User: How does an antibody grip a site where exposed hydrophobic side chains lie among amides and charges of both signs, spread over strands and loops? My target is translation initiation factor 1A from Saccharolobus islandicus.

Target sequence: MPKKDRAQEAPSRDVPKPEEGQTICVVKKMLGGDHLVVLCMDGKERLARIPGKIRKKMWMREGDVVLVGIWDFQPNRCDILYKYGNDEIKRLVNENIISREVIDQLRG

Starting antibody Fv: VH: QVQLVQSGAEVKKPGASVKVSCKASGYTFTDFDLNWMRQAPGQGLEWMGWIVPDARYATYADKFQGRVTFTLDTSISTAYMELSRLRSDDTAVYYCARILEIDGGYTTALAIWGQGTLVTVSS VL: DVVMTQSPLSLPVTLGQPASISCRSSQSVVSSNGYNFLHWYLQKPGQSPQLLIYLASKRASGVPDRFSGSGSGTDFTLKISRVEAEDVGVYYCMQSLENPYTFGQGTKLEIK

The two are predicted to dock like this:
């Protein structure tokens, strides 16, 4: 039952990139449960939720770089969509999606 | 029958603190963000910040940072705003307000307002 | 901070006539998803504010259809097609895209 995505022999090194309504943030604070505070590359702090369908797959800590979906009607809120690993962060920087300087600033 | 009922008027001296309560009824307290505003006599409205009861997370407008604290007691569906080191220009009516429920969720418009609490700061 | 500027600040109107209130923001209040985070409130004499219009153009529950909102980006308008006596009070626009949320100075509507 594995999808073709899991079966491709020469996988691309594609990492998820922000689409409309999405942005990249750094985790600033764990609030417990399924909430955390993120600081996003637009300079805005947001209250983030870990959606239930991905909660069990994802261990979060301060300093993690994440892709978020901004809530349509509460732009100070977002959902965590993806957590980037170290190699993926290097890809984002190399592709000029976010600069290392910005990541360092968001991390504090 | 959704309502926010605030504590009564207060008279304070400069340097004191005030704690205003906002009791919610008619809805699930933890489902909705609350905002705090104030209105000086004869003046417009000023936003002070918001609190998310579900996440127990508060954000304050920069001008109040360090002087204001939002807290809550979910067991009695009540939010609190405490403002410290009061000055005469803190004289205002203080409001709590709940965000708007819409189809498919919530938005940041302020749909339900408390009746207001007059805080007078005078020498 | 986003500065919200209302015009006029005082609005005397004859009963049954239309009224129009302008609100201009110092920067765009449109989210990345295309929604205008601009809301209108009426504060009747001696009362708390009440929500009239949210997201620039949507009427809140129980608000008469003589109230309408329009605009996008930085320029917004509240219209009352036929002013009634219960419409007296101070009208505020508010933006909720940027922290801090900010209100206009208010427009006092009075019956001539």
């Amino acid at each position: 039952m594995p999808k073709k995505d899991r079966a491709q022999e020469a996988p691309s090194r594609d990492v998820p990139k922000p689409e409309e309504g999405q942005t990249i943030c750094v985790v600033k604070k764990m609030l417990g449960g399924d909430h955390l505070v993120v600081l996003c590359m637009d300079g805005k702090e947001r209250l983030a939720r870990i959606p239930g369908k991905i909660r069990k797959k994802m261990w979060m800590r301060e300093g993690d770089v994440v892709l978020v979906g901004i809530w349509d009607f509460q732009p100070n809120r977002c959902d965590i969509l993806y957590k980037y690993g170290n190699d993926e962060i290097k890809r984002l920087v190399n592709e000029n999606i976010i600069s290392r300087e910005v990541i360092d600033q968001l991390r504090g | 029958q959704v309502q926010l009922v605030q504590s009564g008027a207060e008279v304070k001296k400069p340097g004191a603190s005030v704690k205003v309560s906002c009791k919610a009824s008619g809805y699930t307290f933890t489902d909705f963000d609350l905002n705090w505003m104030r209105q000086a006599p004869g003046q417009g409205l000023e936003w002070m910040g918001w609190i998310v009861p579900d996440a127990r997370y508060a954000t304050y407008a920069d001008k109040f940072q360090g002087r204001v604290t939002f807290t809550l007691d979910t067991s009695i569906s009540t939010a609190y705003m405490e403002l410290s080191r009061l000055r005469s220009d803190d004289t205002a009516v203080y409001y709590c307000a709940r965000i708007l429920e819409i189809d498919g969720g919530y938005t940041t418009a302020l749909a339900i307002w408390g009746q207001g609490t007059l805080v007078t700061v005078s020498s | 901070d986003v500065v919200m500027t209302q015009s006029p600040l005082s609005l005397p109107v004859t009963l049954g006539q239309p009224a129009s209130i302008s609100c201009r923001s110092s920067q765009s209040v449109v989210s990345s998803n295309g929604y205008n985070f601009l809301h209108w409130y009426l504060q009747k004499p001696g009362q708390s504010p009440q929500l009239l219009i949210y997201l620039a153009s949507k009427r809140a529950s129980g608000v008469p259809d003589r109230f309408s909102g329009s605009g996008s980006g930085t320029d917004f308008t509240l219209k009352i097609s036929r002013v009634e006596a219960e419409d007296v009070g101070v009208y505020y626009c508010m933006q909720s895209l940027e922290n801090p949320y900010t209100f206009g100075q208010g427009t006092k509507l009075e019956i001539k």

Advisor: It has to cover the nonpolar surface while offering partners to the polar groups it takes out of water. Every structure and effect discussed here is computed by a model, not measured. H: and L: mark the binder's heavy and light chains, target residues have no prefix, and numbering is sequential along each chain. Each variant is compared with the parent sequence, the best design so far.

User: H:Y106 grazes F73 and Q74, and L:Y101 grazes N76. How would H:Y106T with L:Y101P change engagement with the target?

Advisor: Predicted engagement is about unchanged, so the parent sequence stays. The threonine hydrogen-bonds to Q74 and, backbone to backbone, to M1, while the proline makes no lasting contact. H:D33 loses its bond to Q74, so gains and losses may cancel.

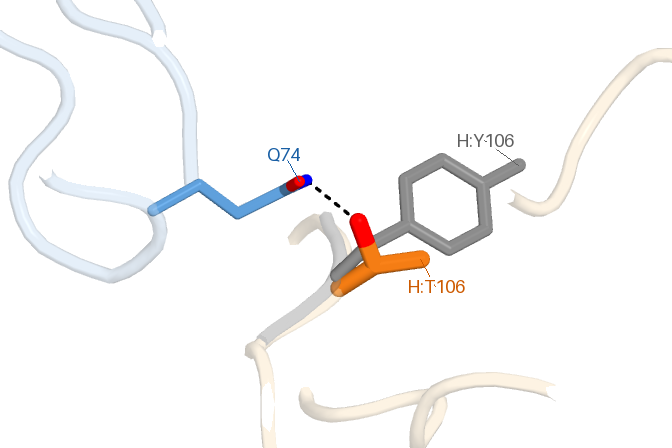
H:Y106T beside Q74, with the old side chain gray, the new one orange and target residues blue. Only one of the repeated predictions is pictured each time, with dashes for its possible hydrogen bonds; a bond that most other predictions lack is treated as absent in the text.

User: L:Y35 rests against D72 and F73, and L:E98 forms a salt bridge with K44. Is L:Y35N with L:E98Y worth synthesizing for tighter binding?

Advisor: No, it is predicted to bind worse. The asparagine still meets F73 and bonds to the D72 backbone, but the new tyrosine only leans on K44. Losing the charge pair, the ring at L:35, or both could be responsible.

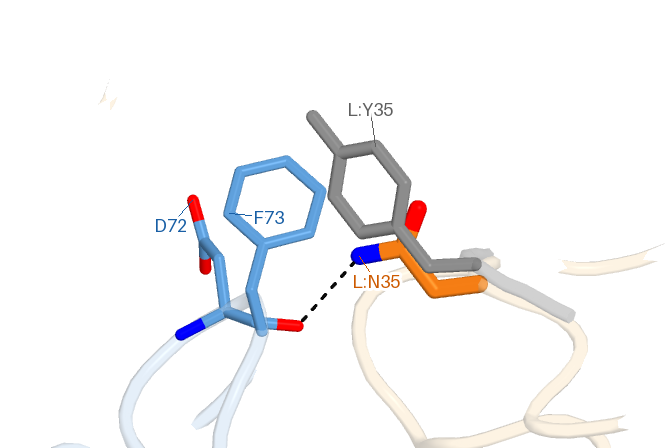
L:Y35N beside D72 and F73.

User: L:F37 touches F73 and P75, and L:L97 also touches P75. How should L:F37R with L:L97E rank against the parent sequence?

Advisor: Far below it, and the model cannot place the antibody reliably. There are no new contacts to trust, but charged groups probably make a poor cradle for phenylalanine and proline rings.

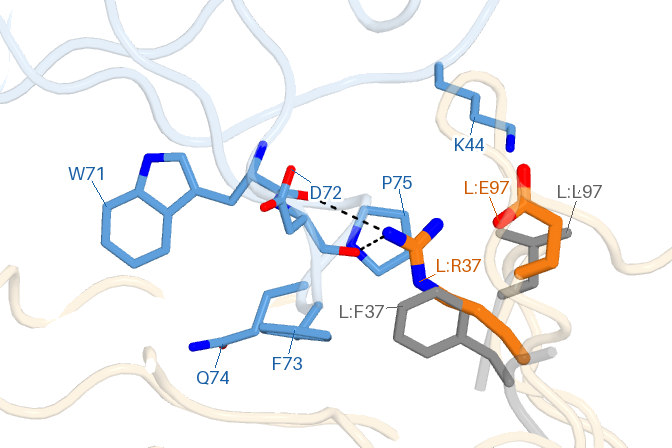
L:F37R and L:L97E with K44 and the target stretch from W71 to P75.

User: H:W50 contacts N76 and H:T108 contacts Q74, while H:Y57 covers L31, V37 and L47 and hydrogen-bonds to E45. What's the verdict on H:W50T, H:Y57S and H:T108Y together?

Advisor: Unfavorable: much weaker predicted binding, with no dependable arrangement of the complex. Removing two large aromatics from CDR-H2 may hollow out the interface, and the added tyrosine may crowd CDR-H3, but these effects cannot be separated.

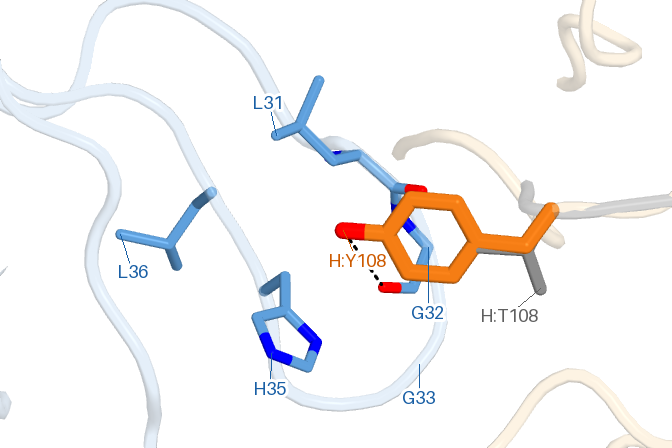
H:T108Y near L31, G32, G33, H35 and L36, with the old binder laid onto the new pose.

User: H:W50 lies against N76, H:T107 touches F73 and bonds to its backbone, and L:N33 touches and bonds to D72. How would H:W50E, H:T107I and L:N33H affect engagement?

Advisor: They weaken it in the model. The glutamate bonds to N76, and the histidine keeps D72 while reaching G21 and I70. Isoleucine still touches F73 but has no hydroxyl for its backbone, and H:I102 loses contact with F73. These losses, or the missing tryptophan ring, may outweigh the gains.

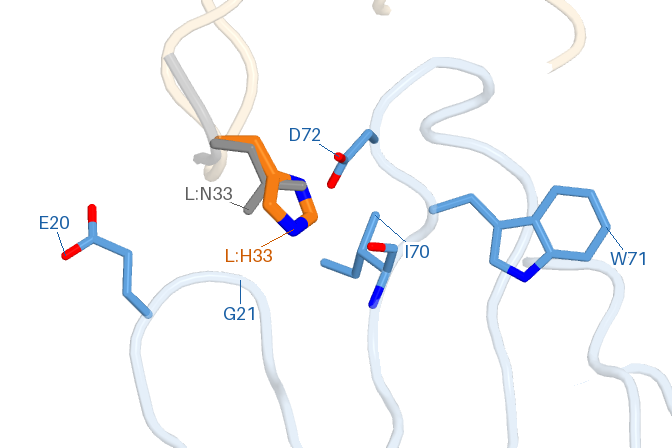
L:N33H among E20, G21, I70, W71 and D72.

User: Is L:L97K alone, replacing the leucine against P75, worth making?

Advisor: No, expect weaker binding. The lysine gives up P75 and sits near K44, probably trading a useful nonpolar contact for repulsion between positive charges.

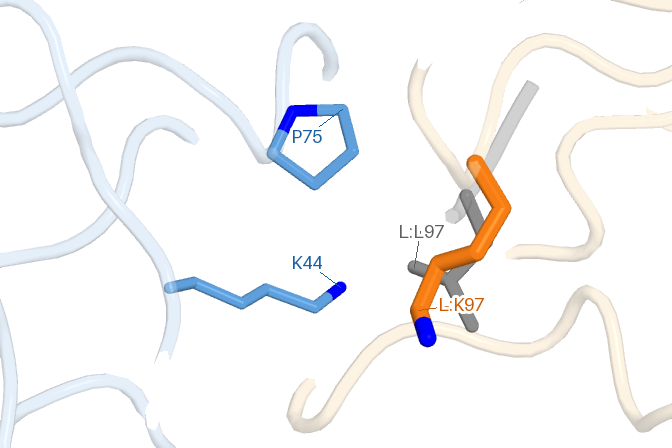
L:L97K with K44 and P75.

User: H:D33 bonds to Q74 and pairs with R77, while H:Y57 spans L31, V37, L47 and E45. Where does H:D33L with H:Y57R rank?

Advisor: Far below the parent sequence, with the modelled binding mode left uncertain. Leucine's side chain cannot hydrogen-bond, and arginine probably covers the hydrophobic strand residues less well than tyrosine. Either change could dominate.

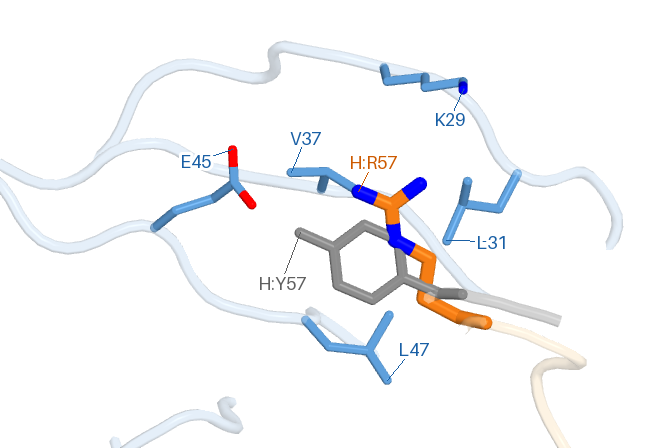
H:Y57R with K29, L31, V37, E45 and L47.

User: H:T108 in CDR-H3 sits against Q74. What's the binding verdict on H:T108N?

Advisor: Favorable: slightly stronger predicted binding, so this becomes the parent sequence. Asparagine stays against Q74 and adds hydrogen bonds to Q74 and N76. An amide both donates and accepts such bonds, which likely suits this amide-rich loop.

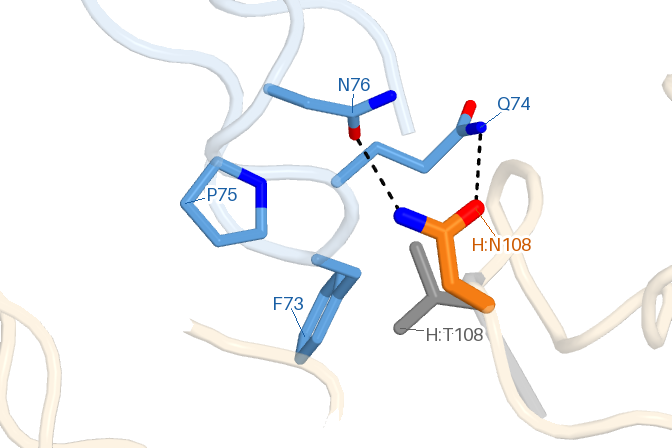
H:T108N beside F73, Q74, P75 and N76.

User: How would H:D33Q alter engagement, given the aspartate's hydrogen bond to Q74 and salt bridge with R77?

Advisor: Computed engagement is about the same, and the aspartate stays. Glutamine loses the salt bridge but bonds to both Q74 and N76, suggesting that neutral polar contacts can stand in for the charge here.

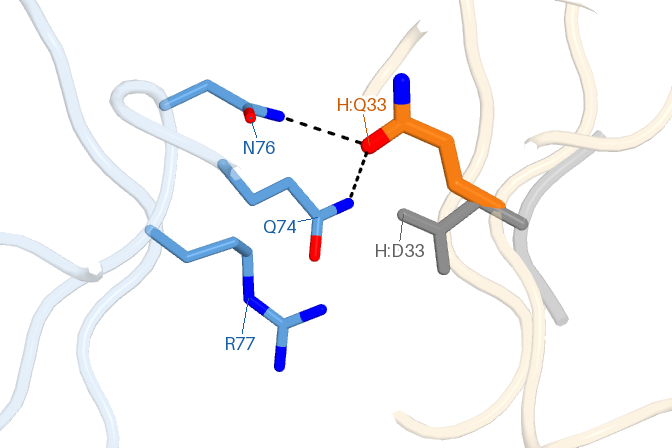
H:D33Q with Q74, N76 and R77.

User: H:Y106 skims F73 and Q74, L:N33 bonds to D72, and L:E98 pairs with K44. Is a variant with H:Y106N, L:N33K and L:E98D worth synthesizing?

Advisor: Yes, it is predicted to bind better, and all three changes enter the parent sequence. The lysine forms a salt bridge with D72 and lies along E20 and G21. L:D98 keeps the K44 pairing, and H:N106 remains peripheral. A positive charge beside two acidic residues is a plausible explanation, though this variant does not isolate it.

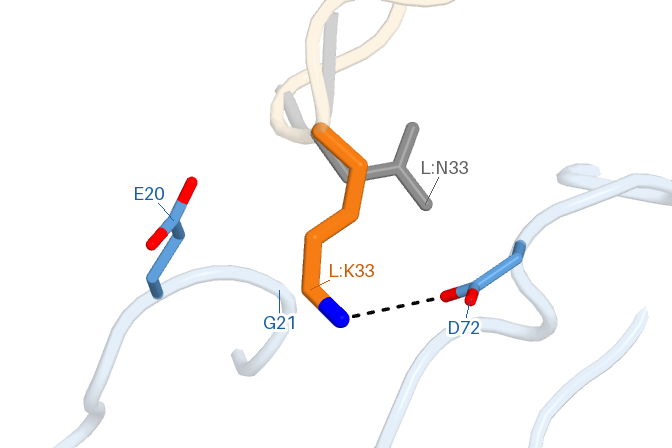
L:N33K with E20, G21 and D72.

User: H:D33 engages Q74 and R77, H:N108 bonds to Q74 and N76, and L:V30 has no consistent target contact. How does combining H:D33Q, H:N108T and L:V30L rank?

Advisor: Level with the parent sequence in the predictions, so none is kept. Glutamine bonds to N76, threonine retains only the packing against Q74, and leucine stays clear of the target. A new bond from L:K33 to the I70 backbone may offset the losses.

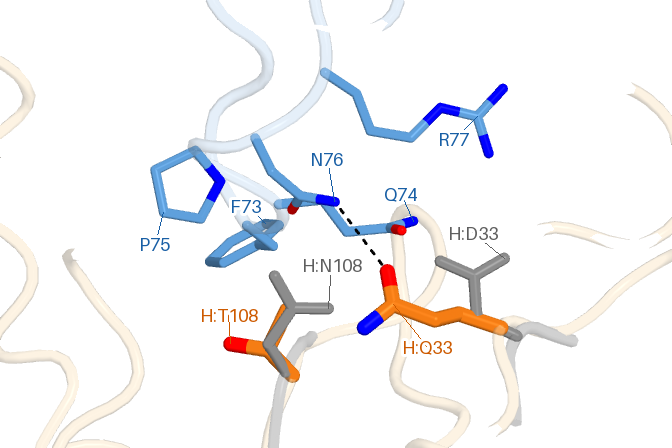
H:N108T and H:D33Q along the target stretch from F73 to R77.

User: H:T107 holds F73 through packing and a backbone bond, while L:K33 meets E20, G21 and D72. What's the verdict on H:T107S with L:K33I?

Advisor: Unfavorable: predicted binding is much weaker, and no trustworthy placement emerges. Isoleucine cannot form the D72 salt bridge, and serine lacks a methyl group that may help against F73. Both could contribute.

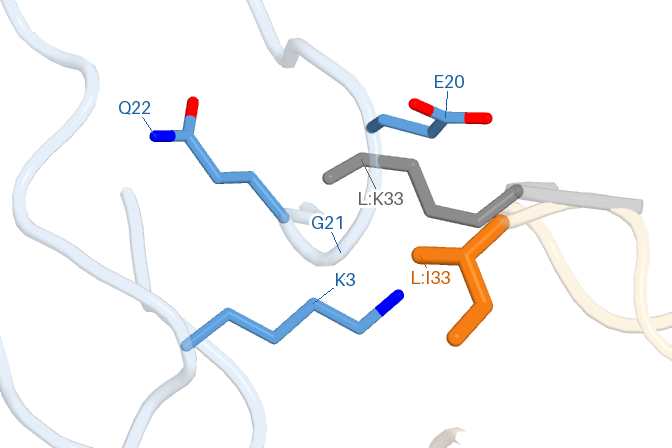
L:K33I near K3, E20, G21 and Q22, with the old binder laid onto the new pose.

User: H:N106 only brushes F73 and Q74. What would H:N106T do to engagement?

Advisor: It leaves modelled engagement essentially unchanged, so asparagine stays. Threonine gains a bond to Q74, while L:L97 loses its P75 contact. This position seems tolerant of different side chains.

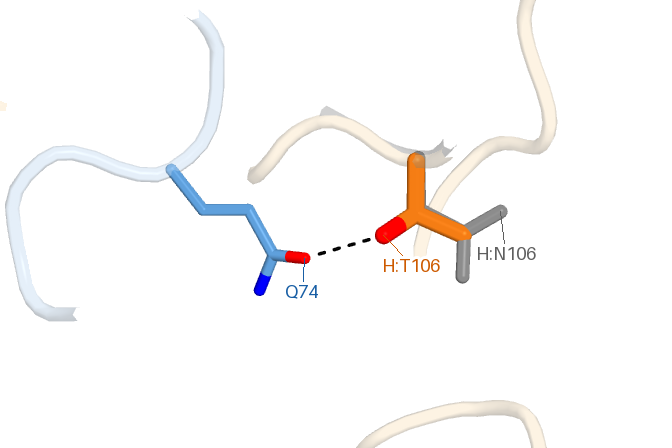
H:N106T beside Q74.

User: H:N108 lies against Q74 and bonds to it and N76, and L:D98 pairs with K44. Is H:N108S with L:D98E worth making?

Advisor: No, it is expected to bind far worse. Glutamate keeps the salt bridge, but serine merely grazes F73, and H:D33 also loses Q74. Serine may be too small to support Q74 as asparagine and threonine do, although the longer acid at L:98 could share the blame.

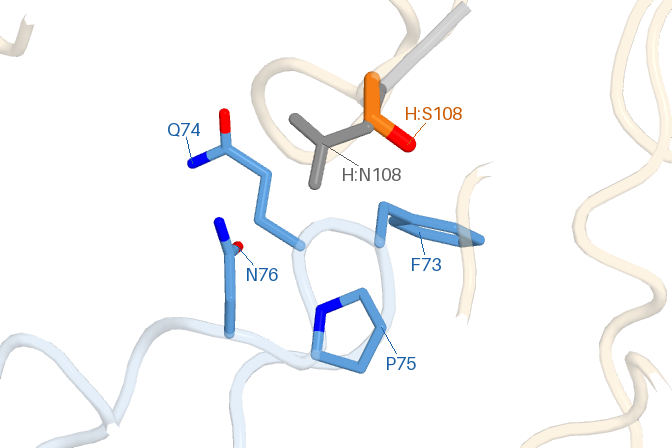
H:N108S with F73, Q74, P75 and N76.

User: L:Y101 has only a glancing contact with N76. Where should L:Y101V rank?

Advisor: Level with the parent sequence by prediction, so it is not adopted. Valine makes no persistent target contact, suggesting that the tyrosine contributes little directly.

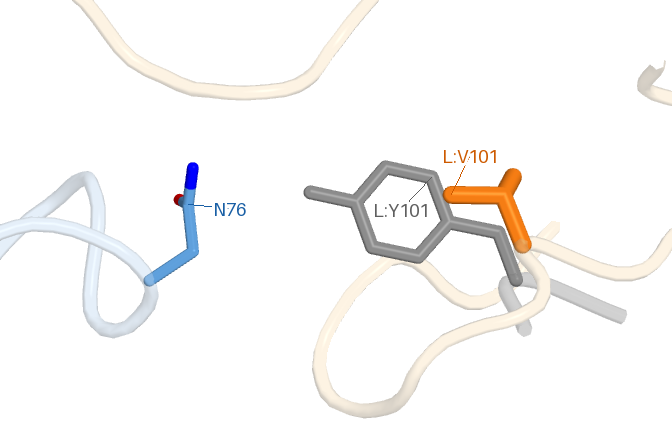
L:Y101V near N76.

User: H:D54 lightly touches H35 and R77, and H:D103 has no regular partner on the target. What's the verdict on H:D54E with H:D103E?

Advisor: Favorable: slightly stronger computed binding, and both join the parent sequence. H:E54 settles against H35, while H:E103 just reaches F73. Extra length at the same charge may improve the fit, but neither change is tested alone.

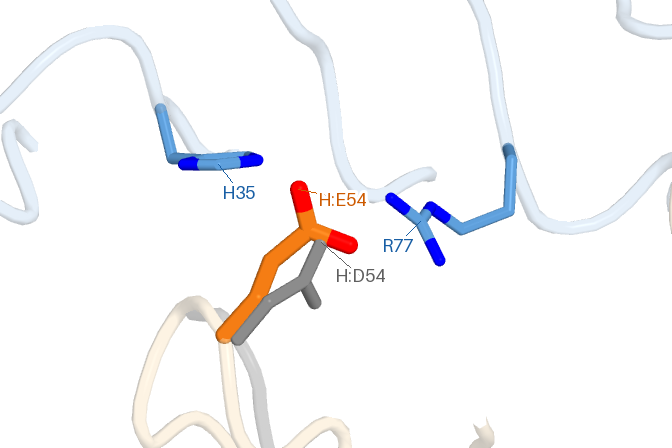
H:D54E with H35 and R77.

User: H:E54 now contacts H35, and L:K33 touches E20 and pairs with D72. How would H:E54H with L:K33N change engagement?

Advisor: It greatly weakens predicted engagement. Histidine hydrogen-bonds to H35 and asparagine to D72, but the salt bridge disappears, as does the contact of L:Y35 with D72. That fits a preference for lysine at L:33, though losing the acid at H:54 may also matter.

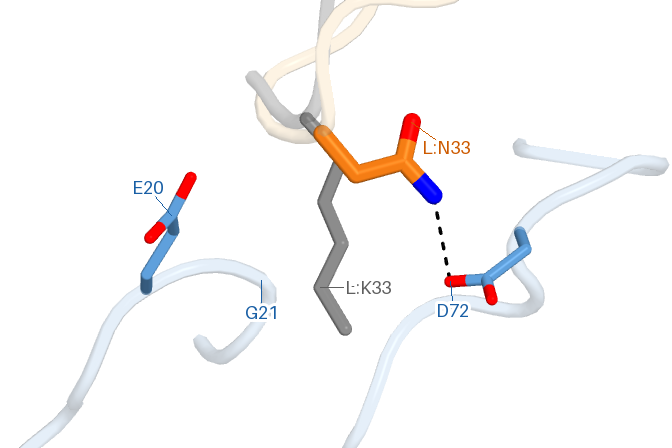
L:K33N beside E20, G21 and D72.

User: Which design comes out best overall?

Advisor: The one carrying H:D54E, H:D103E, H:Y106N, H:T108N, L:N33K and L:E98D. It is predicted to bind far better than the starting design, with a confidently modelled interface.

Its sequence: VH: QVQLVQSGAEVKKPGASVKVSCKASGYTFTDFDLNWMRQAPGQGLEWMGWIVPEARYATYADKFQGRVTFTLDTSISTAYMELSRLRSDDTAVYYCARILEIEGGNTNALAIWGQGTLVTVSS VL: DVVMTQSPLSLPVTLGQPASISCRSSQSVVSSKGYNFLHWYLQKPGQSPQLLIYLASKRASGVPDRFSGSGSGTDFTLKISRVEAEDVGVYYCMQSLDNPYTFGQGTKLEIK

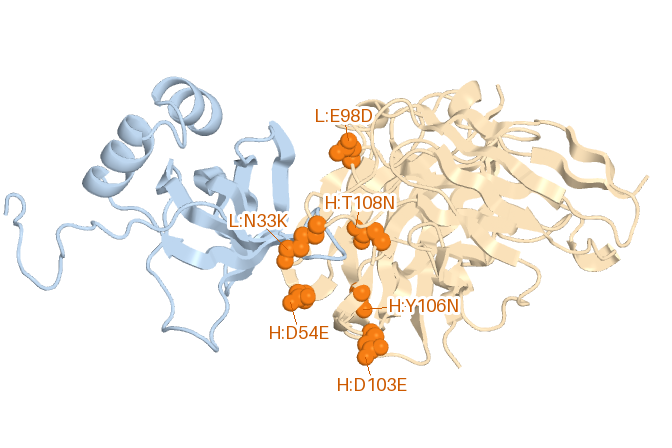
The whole final complex, with the target pale blue, the binder pale orange and side chains that differ from the start as orange spheres.

User: What does this target want from a binder?

Advisor: The predictions favor a nonpolar cradle around F73 and P75, built from H:I102, L:Y35, L:F37, L:L55 and L:L97, with the hydroxyl of H:T107 securing the F73 backbone. On the strands, H:Y57 covers L31 and V37 and bonds to E45, while H:V52, H:E54 and H:A55 between them cover L47 and H35.

For Q74 and N76, they favor polar partners with enough reach: asparagine by a slight margin over threonine at H:108, and aspartate or glutamine at H:33, with the ring of H:W50 alongside. They also favor opposite charges, with lysine at L:33 facing D72 and an acid at L:98 facing K44, aspartate in the best design. H:106 and L:101 appear to allow more freedom.

The clearest thing to avoid is lysine at L:97, near K44. On evidence from combined changes only, the predictions also disfavor other charges in the cradle, replacing the aromatics at H:50, H:57 or L:35, serine or tyrosine at H:108, and purely hydrophobic side chains at H:33, H:107 or L:33.